Lab notes on a minibinder for a Leucobacter helix-turn-helix protein

One arginine stood out on this target: it sat midway along an exposed strand, a long, positively charged side chain in a row of mostly greasy neighbors. The target was a helix-turn-helix protein from Leucobacter, and the binder was a minibinder of 87 residues.

Target sequence: MEDSALRKQFGAALRQYRADERITQEELARRLSLTPRYTAGLERSEHNISLDTIDGMAEKLGLVFRLVARARSSASNIEPRPDAPTAQASK
Starting binder sequence: QLNENDFEFDEIIIELVPKSEFNPNAPSISKNDFLLFLRLGKPIIEELVDDLVVETYYSSKYDSFFFTSEEEYELVKLIIKKLKAQQ

Backbone model:
Amino acid sequence: MEDSALRKQFGAALRQYRADERITQEELARRLSLTPRYTAGLERSEHNISLDTIDGMAEKLGLVFRLVARARSSASNIEPRPDAPTAQASK
Amino acid sequence: QLNENDFEFDEIIIELVPKSEFNPNAPSISKNDFLLFLRLGKPIIEELVDDLVVETYYSSKYDSFFFTSEEEYELVKLIIKKLKAQQ
């Protein structure tokens, strides 16, 4: 589980912004002062970018970078599903 | 700079939201301390609560993550303190 949710999350955030604004990818690139090709790569999470770069891009769009982190206790998975009809729990 | 592979959280969500949601007077934790929390805090969280959701806003101008909830801020601060005590 090592991957890179943040890069994918930023790409998704850009796609959502573009959808909400009802603009083309070319117009998004113009707002970011980037080429359409590089902007497409950002939306596909193809570029390794820093948190400061993300914040700079958000500022150009009049936005702020919001981050939500969730942690759940994994130790609470003790209840086996009783719907399994076979008893091959086996040993 | 930010490497998601270093984070063991169950879910991290990034959104781009209107700048009006950002309050620079809210309580904040430095980028490095908050990243330490994201890297190493999960085992301590699991000892303290069953589920934790932390909502923040990042500002490169202040090099900090800003909290919307004072309760979340105080808990994260406590966890960072425990992490630093482990050296």

That arginine was the target's R66. In the starting design, two binder acids, E15 and E55, formed salt bridges with it. The target strand around it, V64 to R72, lay between two binder strands and paired with both through backbone hydrogen bonds. To one side, the binder's I14 and L16 met a greasy helical patch including L6, F10 and A13. To the other, the binder's K31, Y58 and S60 faced two target acids, D52 and D55. All structures and outcomes here were computed, not measured, and would need experiments to confirm them. Each candidate was built on the running best and replaced it only if it came out ahead.

The first candidate carried V17A/S60Q. V17, on the binder's first strand, paired with V64 through the backbone and rested its side chain on R66. S60, in a loop, touched D55 and hydrogen-bonded to it through both backbone and side chain. The pair came out ahead in the prediction and became the running best. A17 kept both of V17's contacts, while Q60 kept the bonds to D55 and added a side-chain hydrogen bond to the backbone of D52. Glutamine's longer polar side chain probably helped it reach D52, though the two swaps were not separated.

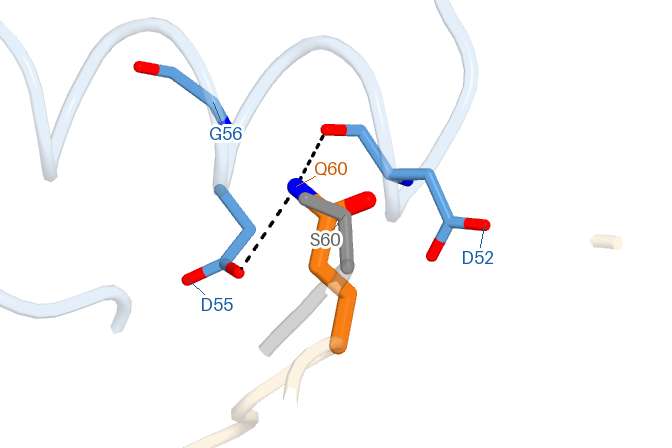
Close-up of S60Q beside target residues D52, D55 and G56, with the old side chain gray, the new one orange and the target blue. Here and below, any dashes link polar atoms that lie close in one sampled model; a bond that most other predictions lack is treated as absent in the text.

A17M came next, at the strand position that paired with V64 and lay against R66. Predicted binding was essentially unchanged, so A17 stayed. M17 made the same two contacts, and methionine's flexible, nonpolar chain was probably easy to accommodate there.

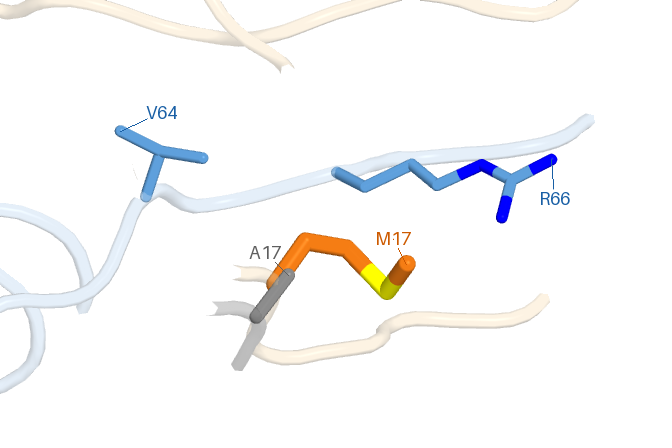
Close-up of A17M with target residues V64 and R66.

The following candidate tested L52R on the binder's third strand, where L52 met the target only through backbone pairing with A71. The swap was predicted to be tolerated, with no real gain, and was not carried forward. R52 kept the pairing. Because the contact ran through the backbone, the side chain probably mattered little to it.

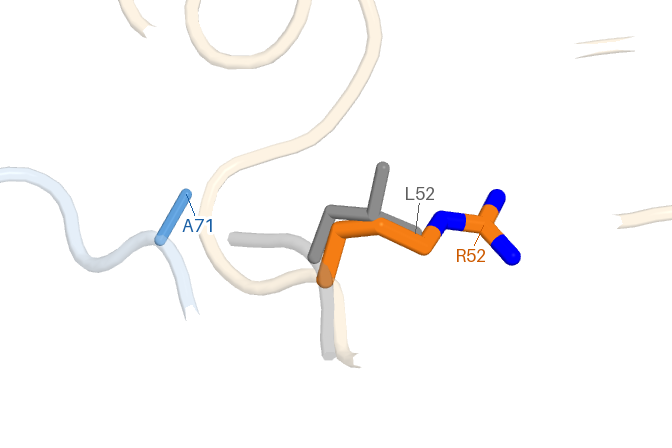
Close-up of L52R with target residue A71.

A17V/E46G was then modelled. A17 held its place against V64 and R66, while E46, on the binder's first helix, hydrogen-bonded to the backbone of S74 with its side chain and to R81 through its own backbone. This candidate fell behind in the prediction, and the running best stood. V17 preserved the strand contacts, but G46 lost both hydrogen bonds and only grazed S73. Glycine has no side chain to offer, which may have contributed, but valine's share could not be told apart.

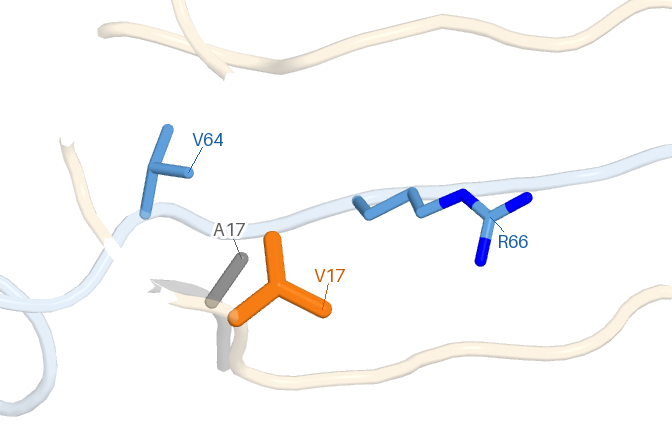
Close-up of A17V with target residues V64 and R66.

I12A/V53E changed two strands at once. I12 lay against L67 and A69 and hydrogen-bonded to Q9 through its backbone; V53 rested on R70. The pair was expected to be a weaker binder and was set aside. A12 kept the bond to Q9 but lost the greasy contacts, while E53 gained a salt bridge with R70 and touched V68. Alanine's smaller nonpolar surface was a plausible cost, one the new salt bridge evidently did not repay.

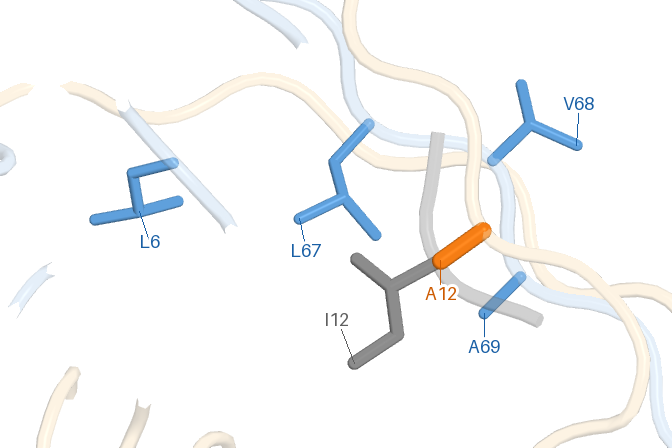
Close-up of I12A with target residues L6, L67, V68 and A69.

F9W/E11K altered the start of the binder's first strand and the loop before it. F9 covered A69, R70 and A71, and E11 paired with R70 through the backbone. Predicted binding held level, so neither swap was kept. W9 covered the same three residues, as another large aromatic might, whereas K11 lost the pairing and came only loosely near V68. The contacts did not show why that loss went unpunished.

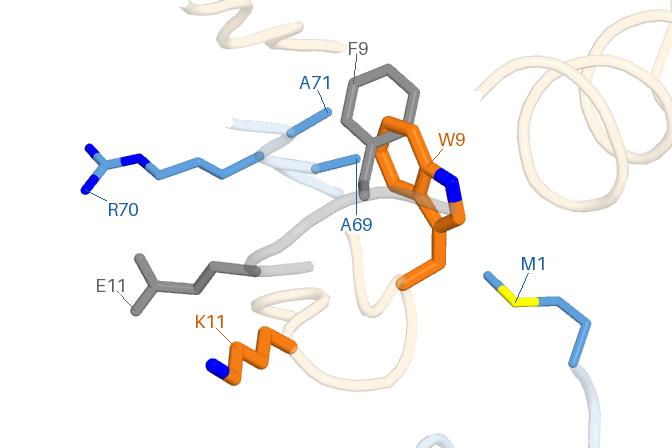
Close-up of F9W and E11K with target residues M1, A69, R70 and A71.

Q60F returned to the loop beside the target's acids. Q60 touched D52 and D55, bonded to D55 through both backbone and side chain, and reached the backbone of D52 with its side chain. On its own, this swap reduced predicted binding, and Q60 remained. F60 still touched both acids and kept its backbone bond to D55, but the side-chain hydrogen bonds were gone. Phenylalanine cannot form those bonds, a likely reason for the drop.

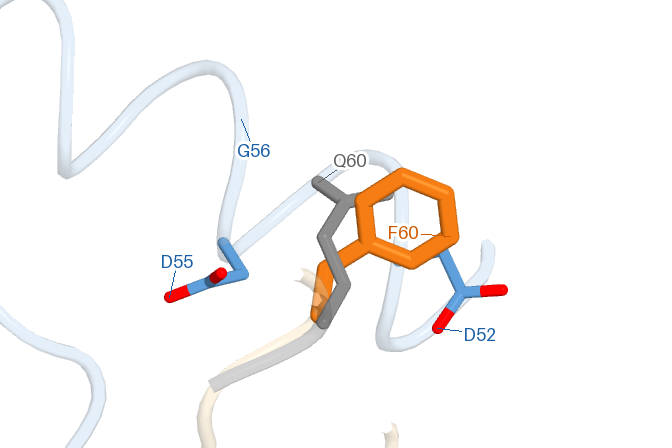
Close-up of Q60F with target residues D52, D55 and G56.

D50E/Q60S paired a small change with a shortening. D50 held S73 by backbone pairing and lay against R81; Q60 made the contacts just described. The candidate ranked behind the running best, which carried on. E50 kept the pairing but left R81, and S60 kept its bonds to D55 while losing the one to D52's backbone. Serine's shorter reach may explain part of the result, even though the binder's D51 gained a salt bridge with R70.

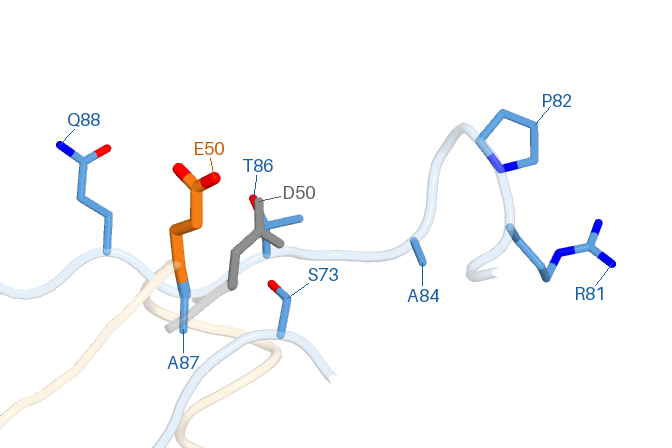
Close-up of D50E with target residues including S73 and R81.

In F34L/Q60L, F34 was a helix residue that only brushed L67, and Q60 again held D52 and D55. The pair was predicted to be damaging, to a moderate degree, and was dropped. L34 made no lasting contact with the target. L60 touched both acids and kept the backbone bond to D55, but leucine could not replace glutamine's side-chain hydrogen bonds, a probable but not isolated cause.

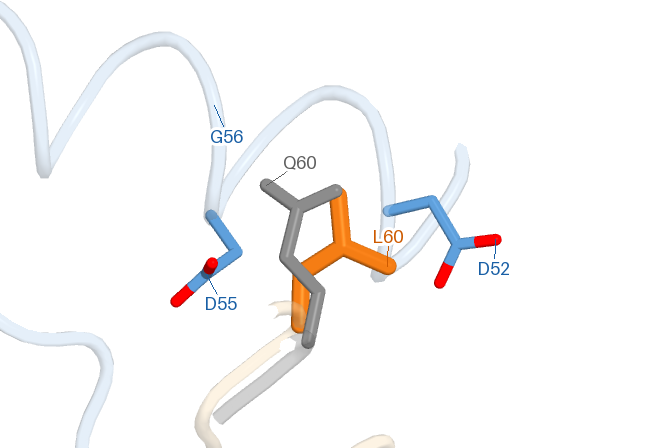
Close-up of Q60L with target residues D52, D55 and G56.

I45V/Y58M came after that. I45, on the helix, lay against A71. Y58, on the third strand, touched L51, D55 and F65, paired with F65 through the backbone and hydrogen-bonded to D52. The candidate fell far behind in the prediction. V45 still met A71, and M58 kept everything except the hydrogen bond to D52. Methionine has neither tyrosine's ring nor its hydroxyl, so that swap was the likelier culprit, though the two were never tested apart.

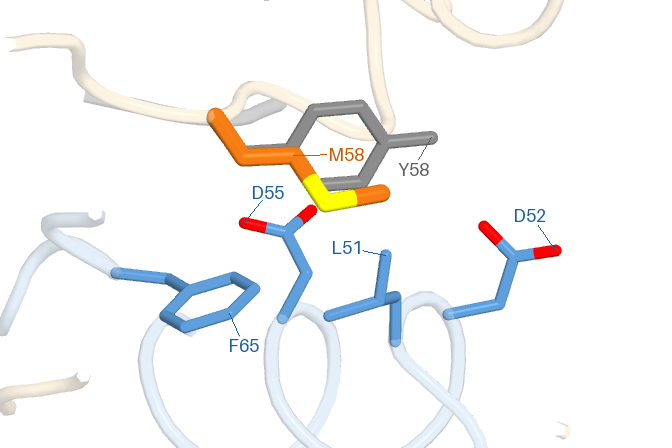
Close-up of Y58M with target residues L51, D52, D55 and F65.

A17F/Y57M placed two changes near R66. A17 paired with V64 and lay on R66; Y57, on the third strand, touched the same two target residues. Predicted binding was sharply reduced, and the running best was untouched. Both new residues kept the listed contacts, so those contacts did not explain the fall. The bulk of F17 or the lost aromatic ring at 57 might have mattered.

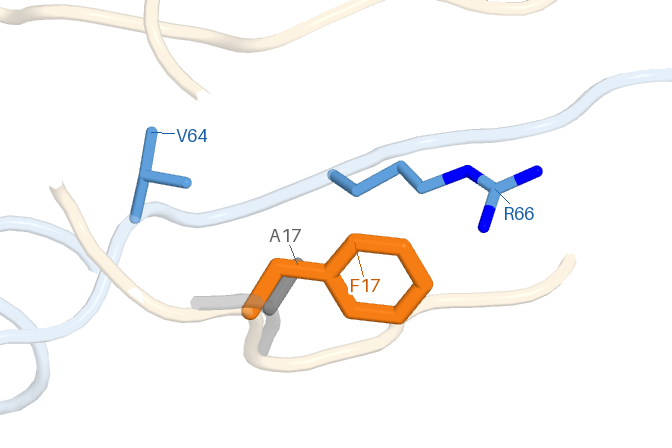
Close-up of A17F with target residues V64 and R66.

F7I/E46I joined a loop change to a helix change. F7 only skimmed M1, while E46 made its hydrogen bonds to the backbone of S74 and to R81. This candidate was predicted to be advantageous and became the running best. I7 had no steady target contact; I46 gave up the hydrogen bonds and rested on S73. Elsewhere, the binder's L38 met M1 and D51 formed a salt bridge with R70. Those gains may have offset the losses, but neither swap could be credited alone.

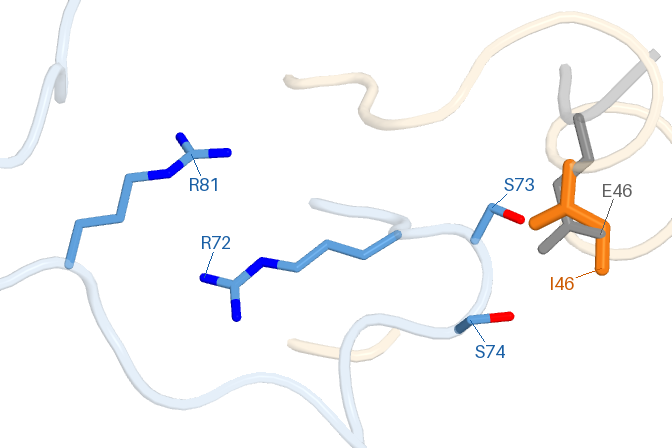
Close-up of E46I with target residues R72, S73, S74 and R81.

E11F was tried alone, at the position that paired with R70 through the backbone. It was expected to be a much weaker binder, and E11 stayed. The model reached no reliable placement for the complex, so there were no new contacts to interpret. Trading a charged side chain for a large greasy one may have disturbed the arrangement, but that remained a guess.

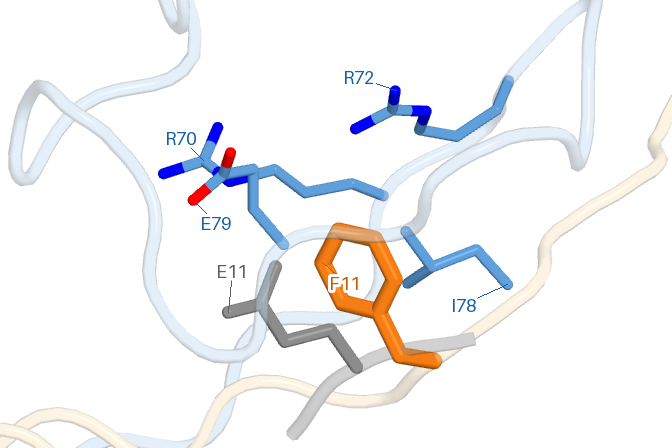
Close-up of E11F with target residues R70, R72, I78 and E79.

K19R/I46L made two conservative changes. K19, in a loop, lay along G62, L63 and V64; I46 rested on S73. The pair nonetheless came out behind. R19 hydrogen-bonded to the backbone of L63 and paired with G62 but no longer touched V64, while L46 met both R72 and S73. The new contacts looked reasonable, and they did not explain the result.

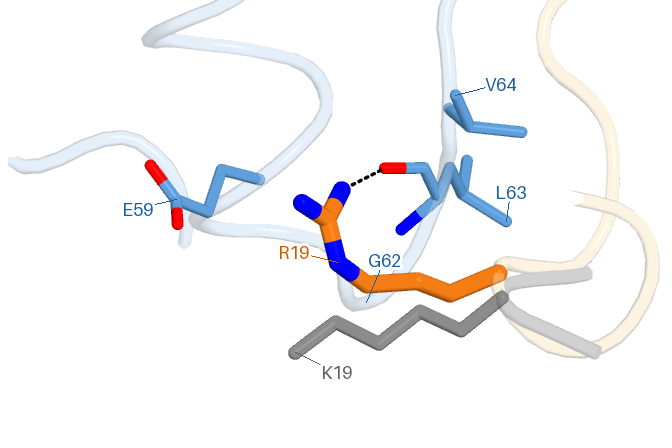
Close-up of K19R with target residues E59, G62, L63 and V64.

E4L/K31Q followed. E4, near the start of the chain, had no steady contact in the running best, and K31, on the first helix, lay against L51. The prediction was much poorer, and the running best held. The binder settled in a different pose, with neither L4 nor Q31 holding the target. Losing lysine's positive charge near the target's acidic patch may have contributed, but E4L could not be excluded.

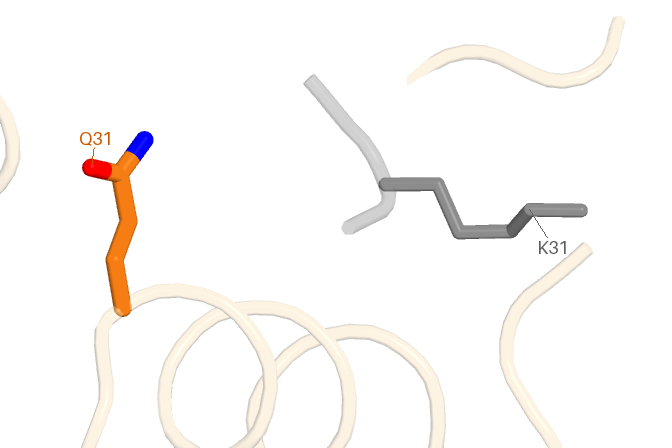
Close-up of K31Q, with the old binder laid onto the new pose and no target residue close enough to be drawn.

D10M changed one loop residue. D10 paired with R70 through the backbone, and its side chain hydrogen-bonded to the backbone of R72. This single swap improved predicted binding and was carried forward. M10 gave up both bonds and covered A69, R70 and A71 instead. Its nonpolar chain probably suited the two alanines better. Nearby, the binder's F9 shifted toward E2, and I12 met A5.

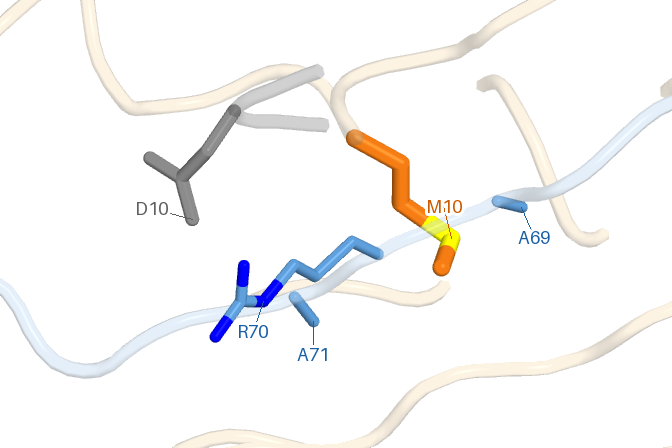
Close-up of D10M, with the old binder laid onto the new pose, and target residues A69, R70 and A71.

Q60L was then tested by itself, with Q60 still bonded to D55 and to the backbone of D52. The swap was predicted to be severely damaging, and Q60 was retained. L60 touched both acids and kept the backbone bond to D55, but had no polar group with which to replace the side-chain bonds. That loss was the simplest explanation.

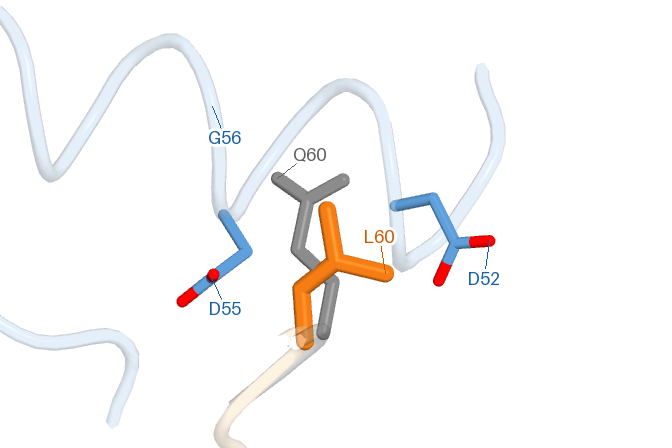
Close-up of Q60L with target residues D52, D55 and G56.

I13K/A17V altered two positions on the first strand. I13 paired with V68 through the backbone, and A17 paired with V64 while lying on R66. The candidate dropped far below the running best and was not kept. K13 and V17 both preserved their pairings, and V17 even touched V64 with its side chain. The listed contacts therefore did not account for the fall; a charge in place of a greasy side chain at 13 was one possible cause.

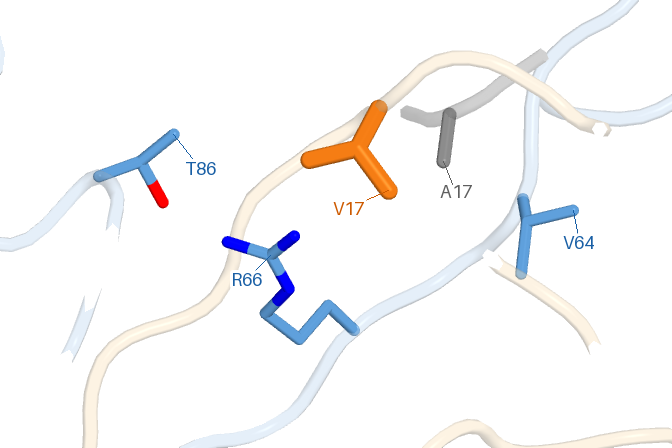
Close-up of A17V with target residues V64, R66 and T86.

The overall best was therefore the D10M candidate, which differed from the starting design by F7I, D10M, V17A, E46I and S60Q. It was predicted to be a far stronger binder than the start, with a confidently modelled interface.

Final binder sequence: QLNENDIEFMEIIIELAPKSEFNPNAPSISKNDFLLFLRLGKPIIIELVDDLVVETYYSQKYDSFFFTSEEEYELVKLIIKKLKAQQ

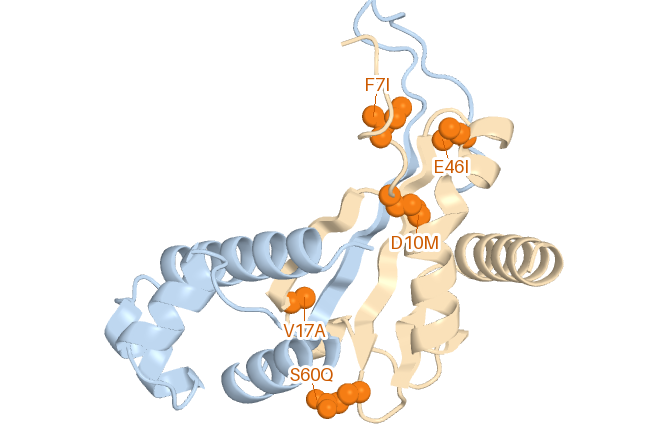
The whole final complex, with the target pale blue, the binder pale orange, and the side chains that differ from the start shown as orange spheres.

Taken together, the predictions favored a binder that held the target strand from V64 to R72 on both sides through backbone pairing, with acids at 15 and 55 to meet R66. Near D52 and D55, they favored a long polar side chain at 60: glutamine outdid phenylalanine and leucine when each was tested alone, and serine also trailed in a paired swap. A tyrosine at 58 and a lysine at 31 suited the same acidic patch, though the evidence for each came from paired changes. At 10, a flexible greasy side chain over A69 and A71 was favored over an acid. At 12, a large greasy residue appeared preferable to alanine, again with a second swap present.

Position 17 accepted alanine or methionine; valine and phenylalanine appeared only in paired candidates that fell behind, so their own effects stayed open. Position 52 tolerated arginine as well as leucine. At 46, isoleucine was part of an improvement, while glycine and leucine were each part of a decline. The clearest things to avoid were greasy replacements at 60 and phenylalanine at 11, a position where lysine had been tolerated alongside F9W.